# Single-residue edits in a minibinder against an SRPBCC family protein

The starting design is a helical minibinder of 86 residues, and how it sits on its target, an SRPBCC family protein from Actinomycetes, cannot be predicted with confidence. All structures and binding outcomes here are computed, and none is measured.

Target sequence: MTKWHEMQPADETFFVSAPYVYRYPIELPVPAERVWESLTSDRSVAAWGPGVQSLRWTSPRPFGVGTTREVVLPLHSITVREEYFRWDDGSGYSFFGRAANRPVLRRMAENYELEAIPGGCLFTWTFAVEPTPRSAMLLRLGGPVNKLAFGQMARSSKSYFAKHPLAD

Starting design: GKKEEREIQKQIKENLAKIDKQAAKGKNPFTLAVVLLMMLVADYNGKKAKHVFKIFNYVLKKYPDVLQKMDDEAEDDDDGRGGRRR

The two are predicted to dock like this:
């Protein structure tokens, strides 16, 4: 039986107050509209590469504030239940983690922003986290490793859109 | 104790094998090693620290290019300037 560990709720203030914030501005070779279509599609970021094993929306369409989804990380390691608190059609969205099946984080939130630029889109991904006592040392001592690993996940978006410039 | 340590070593061995299978499919084994550490921290209450060397030594020895490939991808994202390592 899967045990769910509730996380603390978050809102936009957490991107300022969090003890760890990772921010990745990525220039993508496709219009913001294409990126938004992907972000809101059934597979969403699971299509982009190695950071997400699978993803399932657990709210009916149309999506918006209050929408929920489940995301499974690689190695079938951690399943996170997420809830949206910001949804700006075409421009971005934000969610916090409600619960996970392993207690790795006390609180987490993610922010997705899209800005049209010449030749494509500036996609900015922000990941804000507060560790549990168990994971605090991993984040404290693993800074360069964490930054590199999260950066790899963020940069997979560029390879994906270069190969899939049109919606499926 | 000794029983818990034996179980942790078993989990590392099993998950490194899964990492190898994923790497054969093109997944990044360094990133997967980080995920493995997160699981061990959650499951065994902080004992993963003394196993960090085992996991990353294995990955870096078996996949010696992995960090360079990640650096190359980061430089490609820097637009115009990021392509110059030379």
């Amino acid at each position: 039986m899967t045990k769910w560990h509730e996380m603390q709720p978050a809102d936009e203030t957490f991107f300022v107050s969090a003890p760890y914030v990772y921010r990745y501005p990525i220039e993508l070779p496709v219009p913001a509209e294409r990126v938004w279509e992907s972000l809101t599609s059934d597979r969403s970021v699971a299509a982009w590469g190695p950071g997400v094993q699978s993803l399932r929306w657990t709210s009916p369409r149309p999506f918006g504030v209050g929408t929920t989804r489940e995301v499974v990380l690689p190695l079938h390691s951690i399943t996170v239940r997420e809830e949206y608190f910001r949804w700006d059609d075409g421009s971005g969205y934000s969610f916090f983690g409600r619960a996970a099946n392993r207690p790795v984080l006390r609180r987490m939130a993610e922010n997705y922003e899209l800005e049209a630029i010449p030749g494509g889109c500036l996609f900015t991904w922000t990941f804000a986290v507060e560790p549990t006592p168990r994971s605090a040392m991993l984040l404290r001592l693993g800074g360069p490793v964490n930054k590199l690993a999260f950066g790899q996940m963020a940069r997979s978006s560029k390879s994906y859109f270069a190969k899939h410039p049109l919606a499926d | 104790g000794k029983k818990e340590e034996r179980e942790i070593q078993k989990q590392i061995k099993e998950n490194l094998a899964k990492i190898d299978k994923q790497a054969a499919k093109g997944k990044n084994p360094f990133t997967l090693a980080v995920v493995l550490l997160m699981m061990l921290v959650a499951d065994y209450n902080g004992k993963k620290a003394k196993h960090v060397f085992k996991i990353f030594n294995y990955v870096l020895k078996k996949y010696p290019d992995v960090l360079q490939k990640m650096d190359d991808e980061a430089e490609d994202d820097d637009d115009g300037r990021g392509g110059r390592r030379r």

Each mutant makes one edit to the binder, starting from the best design so far, and is compared with that design.

## F30N

F30N, in binder helix 2, is predicted to be deleterious. Neither this mutant nor the start has a reliable placement, so contacts cannot explain the cost of trading an aromatic ring for a small polar amide.

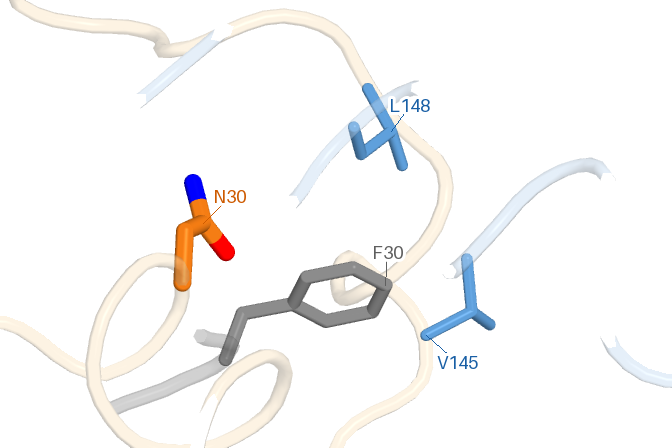
F30N with target V145 and L148, showing the old side chain in gray, the new one in orange and target residues in blue. Throughout, dashed lines are the polar contacts of just the one model drawn; a bond that most other predictions lack is treated as absent in the text.

## L36P

With L36P, predicted affinity is lower. The binding mode remains uncertain, but proline lacks a backbone amide hydrogen and may disrupt helix 2, where this residue lies.

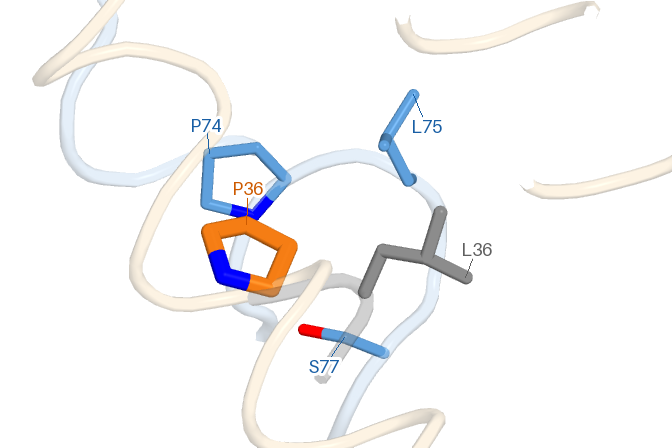
L36P with target P74, L75 and S77.

## M39K

The M39K mutant is expected to be a weaker binder. It puts a charge in place of a flexible, nonpolar side chain on helix 2, though without a dependable model of either complex the cause is unresolved.

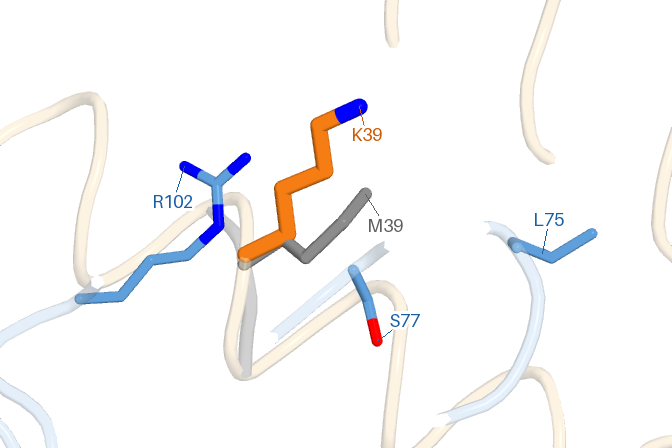
M39K with target L75, S77 and R102.

## T31V

T31V is computed to be highly favorable and is carried forward. The previously unplaced binder now adopts a well-defined position, with V31 of helix 2 against target A149, Q152 and M153. Valine resembles threonine in shape but has a methyl in place of the hydroxyl, which probably makes it easier to bury on this largely nonpolar patch.

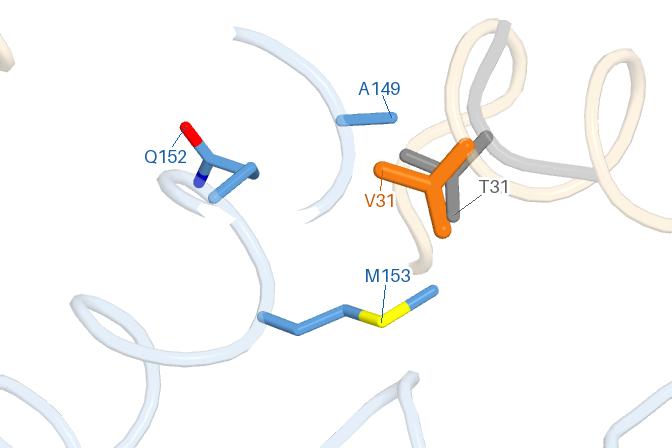
T31V with target A149, Q152 and M153.

## K27F

The predicted effect of K27F is strongly negative. Lysine and phenylalanine both contact target P50 from this binder loop. Elsewhere, binder V41 gains target L138, but binder V31 loses target M153, and binder E73 loses a hydrogen bond to target Q152. The rigid ring may disturb the fit against that target helix.

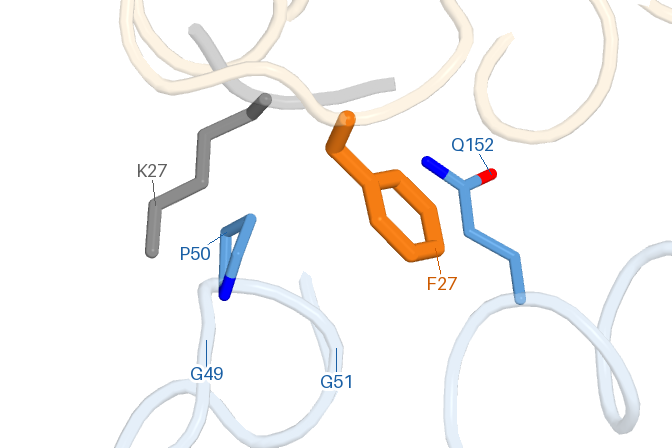
K27F with target G49, P50, G51 and Q152.

## K47F

K47F is predicted to be beneficial and joins T31V in the best design so far. The lysine, in the loop after helix 2, has no consistent target partner, whereas phenylalanine rests on target M137, plausibly extending the hydrophobic interface.

The binder also shifts. Its V41 and V52 reach target L138 and M137, respectively, and its N28 hydrogen-bonds to target Q152. Its K27, V31 and M70 give up contacts with target P50, M153 and Q152, respectively.

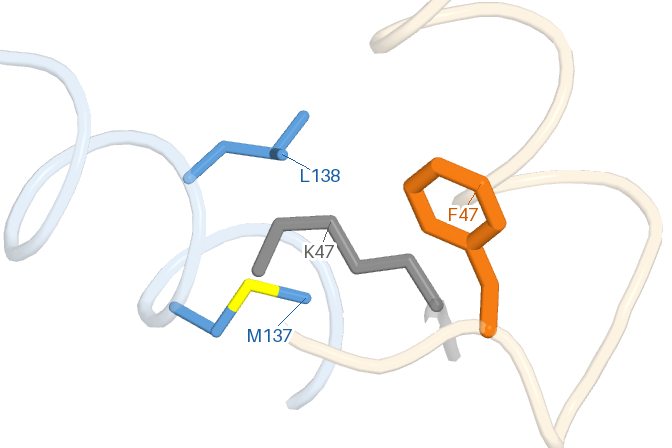
K47F with target M137 and L138.

## V35F

Predicted affinity is higher with V35F, and the edit is retained. At this helix 2 position, valine reaches only target P74, while phenylalanine spans target G51, L73 and P74. The binder moves, separating its F30 from target L148 and its L32 from target P74, but the broader coverage of the ring apparently outweighs these losses.

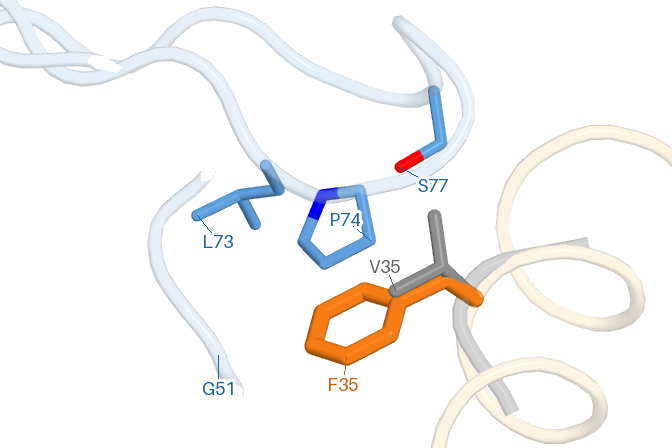
V35F with target G51, L73, P74 and S77.

## M70L

M70L is computed to be unfavorable. Methionine in binder helix 4 lies against target L148, whereas leucine only grazes target L148, Q152 and R155. Binder D43 gains packing with target R102, but the shorter, branched leucine probably fits its own site less well.

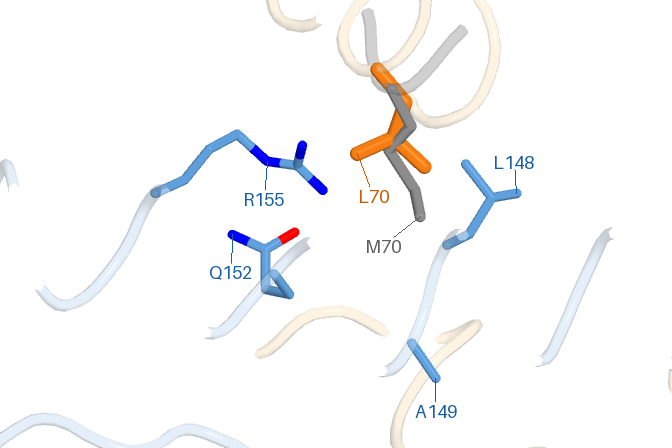
M70L with target L148, A149, Q152 and R155.

## D43Y

The D43Y mutant is expected to be a much weaker binder. Aspartate on helix 2 forms a salt bridge with target R102, and with tyrosine the binder can no longer be placed reliably. Loss of the charge pair, the added bulk or both may be responsible.

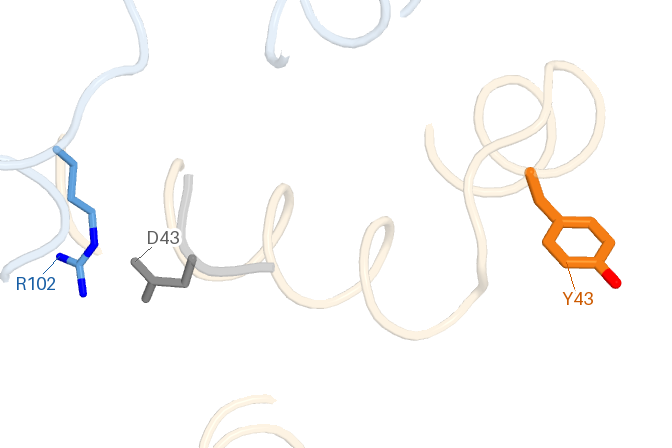
D43Y with target R102, with the mutant laid onto the pose of the earlier design.

## Q22V

Q22V is predicted to be strongly deleterious. Glutamine in binder helix 1 only brushes target L75, and valine keeps no regular contact. The binder shifts, with its F35 losing target G51 and its V52 losing target L141. Such a light original contact hardly explains the size of the effect, which may be indirect, since valine suits helices less well than glutamine.

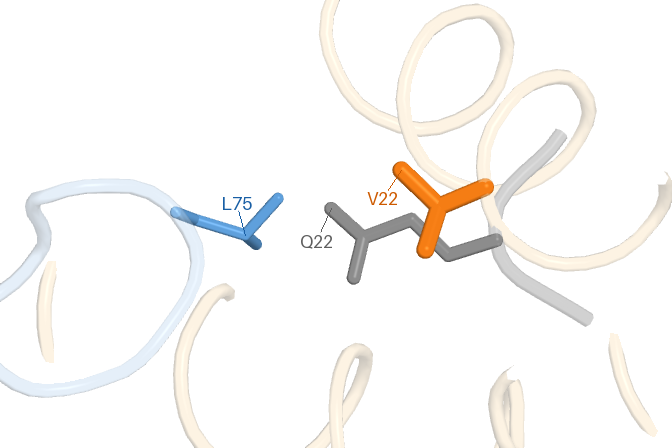
Q22V with target L75.

## D71I

For D71I the predicted effect is positive, and this mutant becomes the best design so far. Aspartate in helix 4 scarcely reaches target L148, while isoleucine packs against it, presumably a better match for leucine than a carboxylate. Binder V31 and V34 gain packing with target Q152 and F150, respectively, although binder F35 loses target G51.

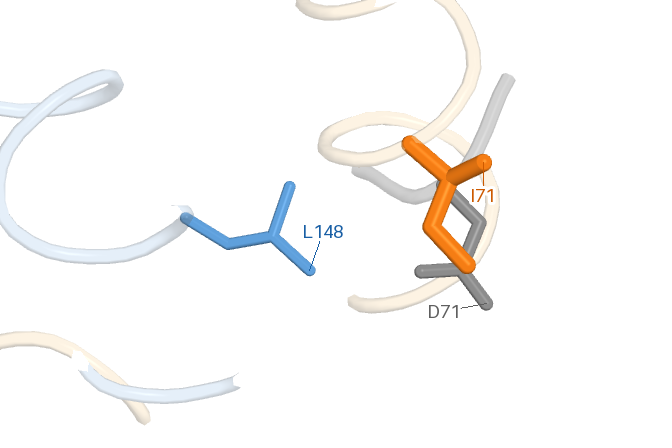
D71I with target L148.

## E73K

E73K lowers predicted affinity. Both side chains lie against target R155 from helix 4, but only glutamate forms a salt bridge, and lysine may be repelled by the arginine. Binder V34 and F47 also lose target F150 and M137, respectively, while binder D43 gains packing with target R102.

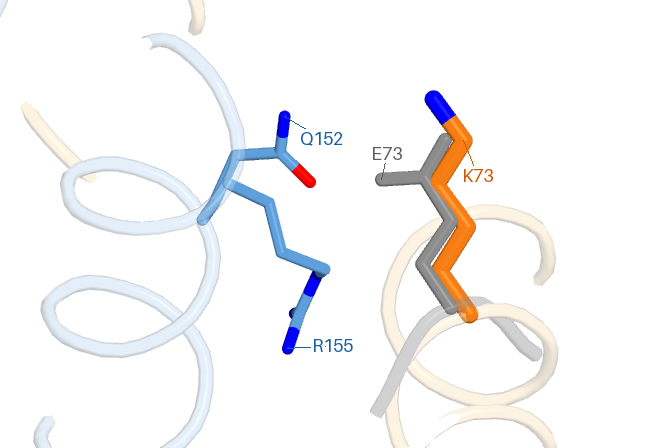
E73K with target Q152 and R155.

## A74D

A74D is predicted to be neutral and is not kept. Alanine in helix 4 makes marginal contact with target L148 and R155, whereas aspartate packs against the leucine and forms a salt bridge with the arginine. These gains may be offset by the cost of desolvating a charge, or by binder F47 losing target M137.

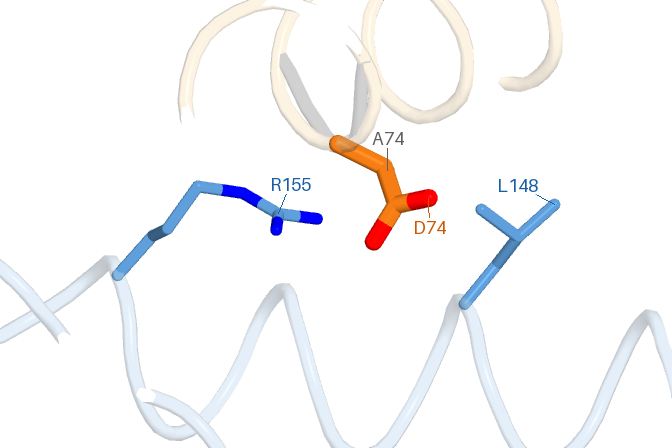
A74D with target L148 and R155.

## F56I

Predicted affinity is essentially unchanged by F56I, so phenylalanine stays. Its ring, on helix 3, covers target G142 and V145, while isoleucine only skims these and target L141. Binder V31 gains target P50, and binder F47 loses target M137. At target R134, the existing hydrogen bonds from binder A42 and N45 give way to a backbone hydrogen bond involving N45. The contacts do not clearly explain why this balances out.

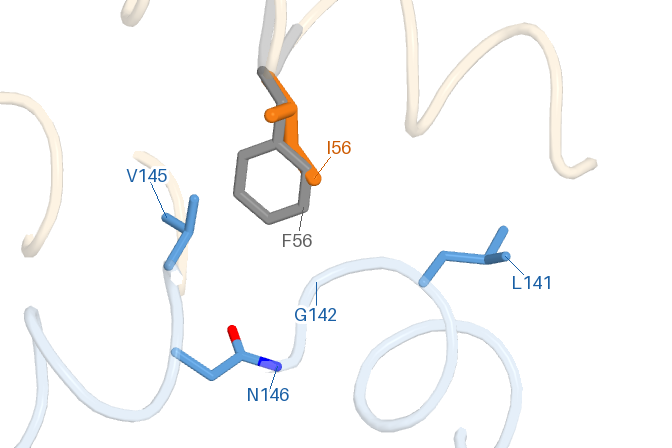
F56I with target L141, G142, V145 and N146.

## E73S

E73S is computed to be neutral and is not adopted. Serine gives up the salt bridge to target R155 and retains only a faint contact with it, while binder V31 loses target Q152. The bridge therefore seems dispensable, suggesting that the E73K penalty comes from introducing lysine more than from removing glutamate.

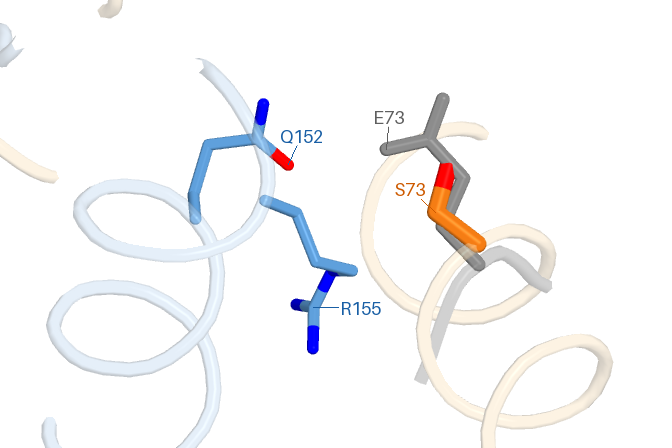
E73S with target Q152 and R155.

## The design with T31V, V35F, K47F and D71I

The best design overall carries these four edits. It has a confidently modelled interface and is expected to be a much stronger binder than the start.

Final design: GKKEEREIQKQIKENLAKIDKQAAKGKNPFVLAVFLLMMLVADYNGFKAKHVFKIFNYVLKKYPDVLQKMIDEAEDDDDGRGGRRR

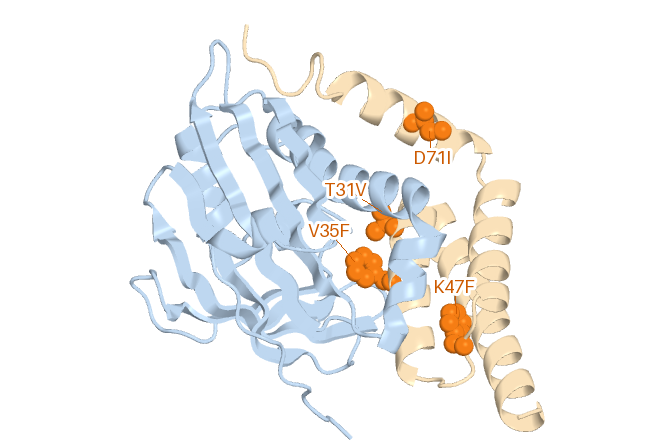
The whole final complex, with the target in pale blue, the binder in pale orange and side chains that differ from the start as orange spheres.

## What the target wants from a binder

The predictions favor a mostly hydrophobic face centered on binder helix 2. Position 31 does far better with valine than threonine against target A149, Q152 and M153, and position 35 benefits from an aromatic ring against target L73, P74 and M153. Binder M39 lies against target S77 and R102. Binder L32, V34, L37, M38, V41 and A42 complete this face, though no mutant tests them.

On the flanks, the predictions favor phenylalanine at binder position 47 against target M137, and methionine at 70 and isoleucine at 71 against target L148. Binder position 56 accepts either phenylalanine or isoleucine. Among charged residues, binder D43 opposite target R102 appears worth keeping, although tyrosine is the only alternative examined. Adding or removing a salt bridge to target R155 need not change predicted affinity.

The predictions disfavor lysine at binder positions 39 and 73, asparagine at 30, proline at 36 and leucine at 70. The largest computed penalties come from tyrosine at 43, phenylalanine at 27 and valine at 22, the last showing that even a position with little target contact can matter.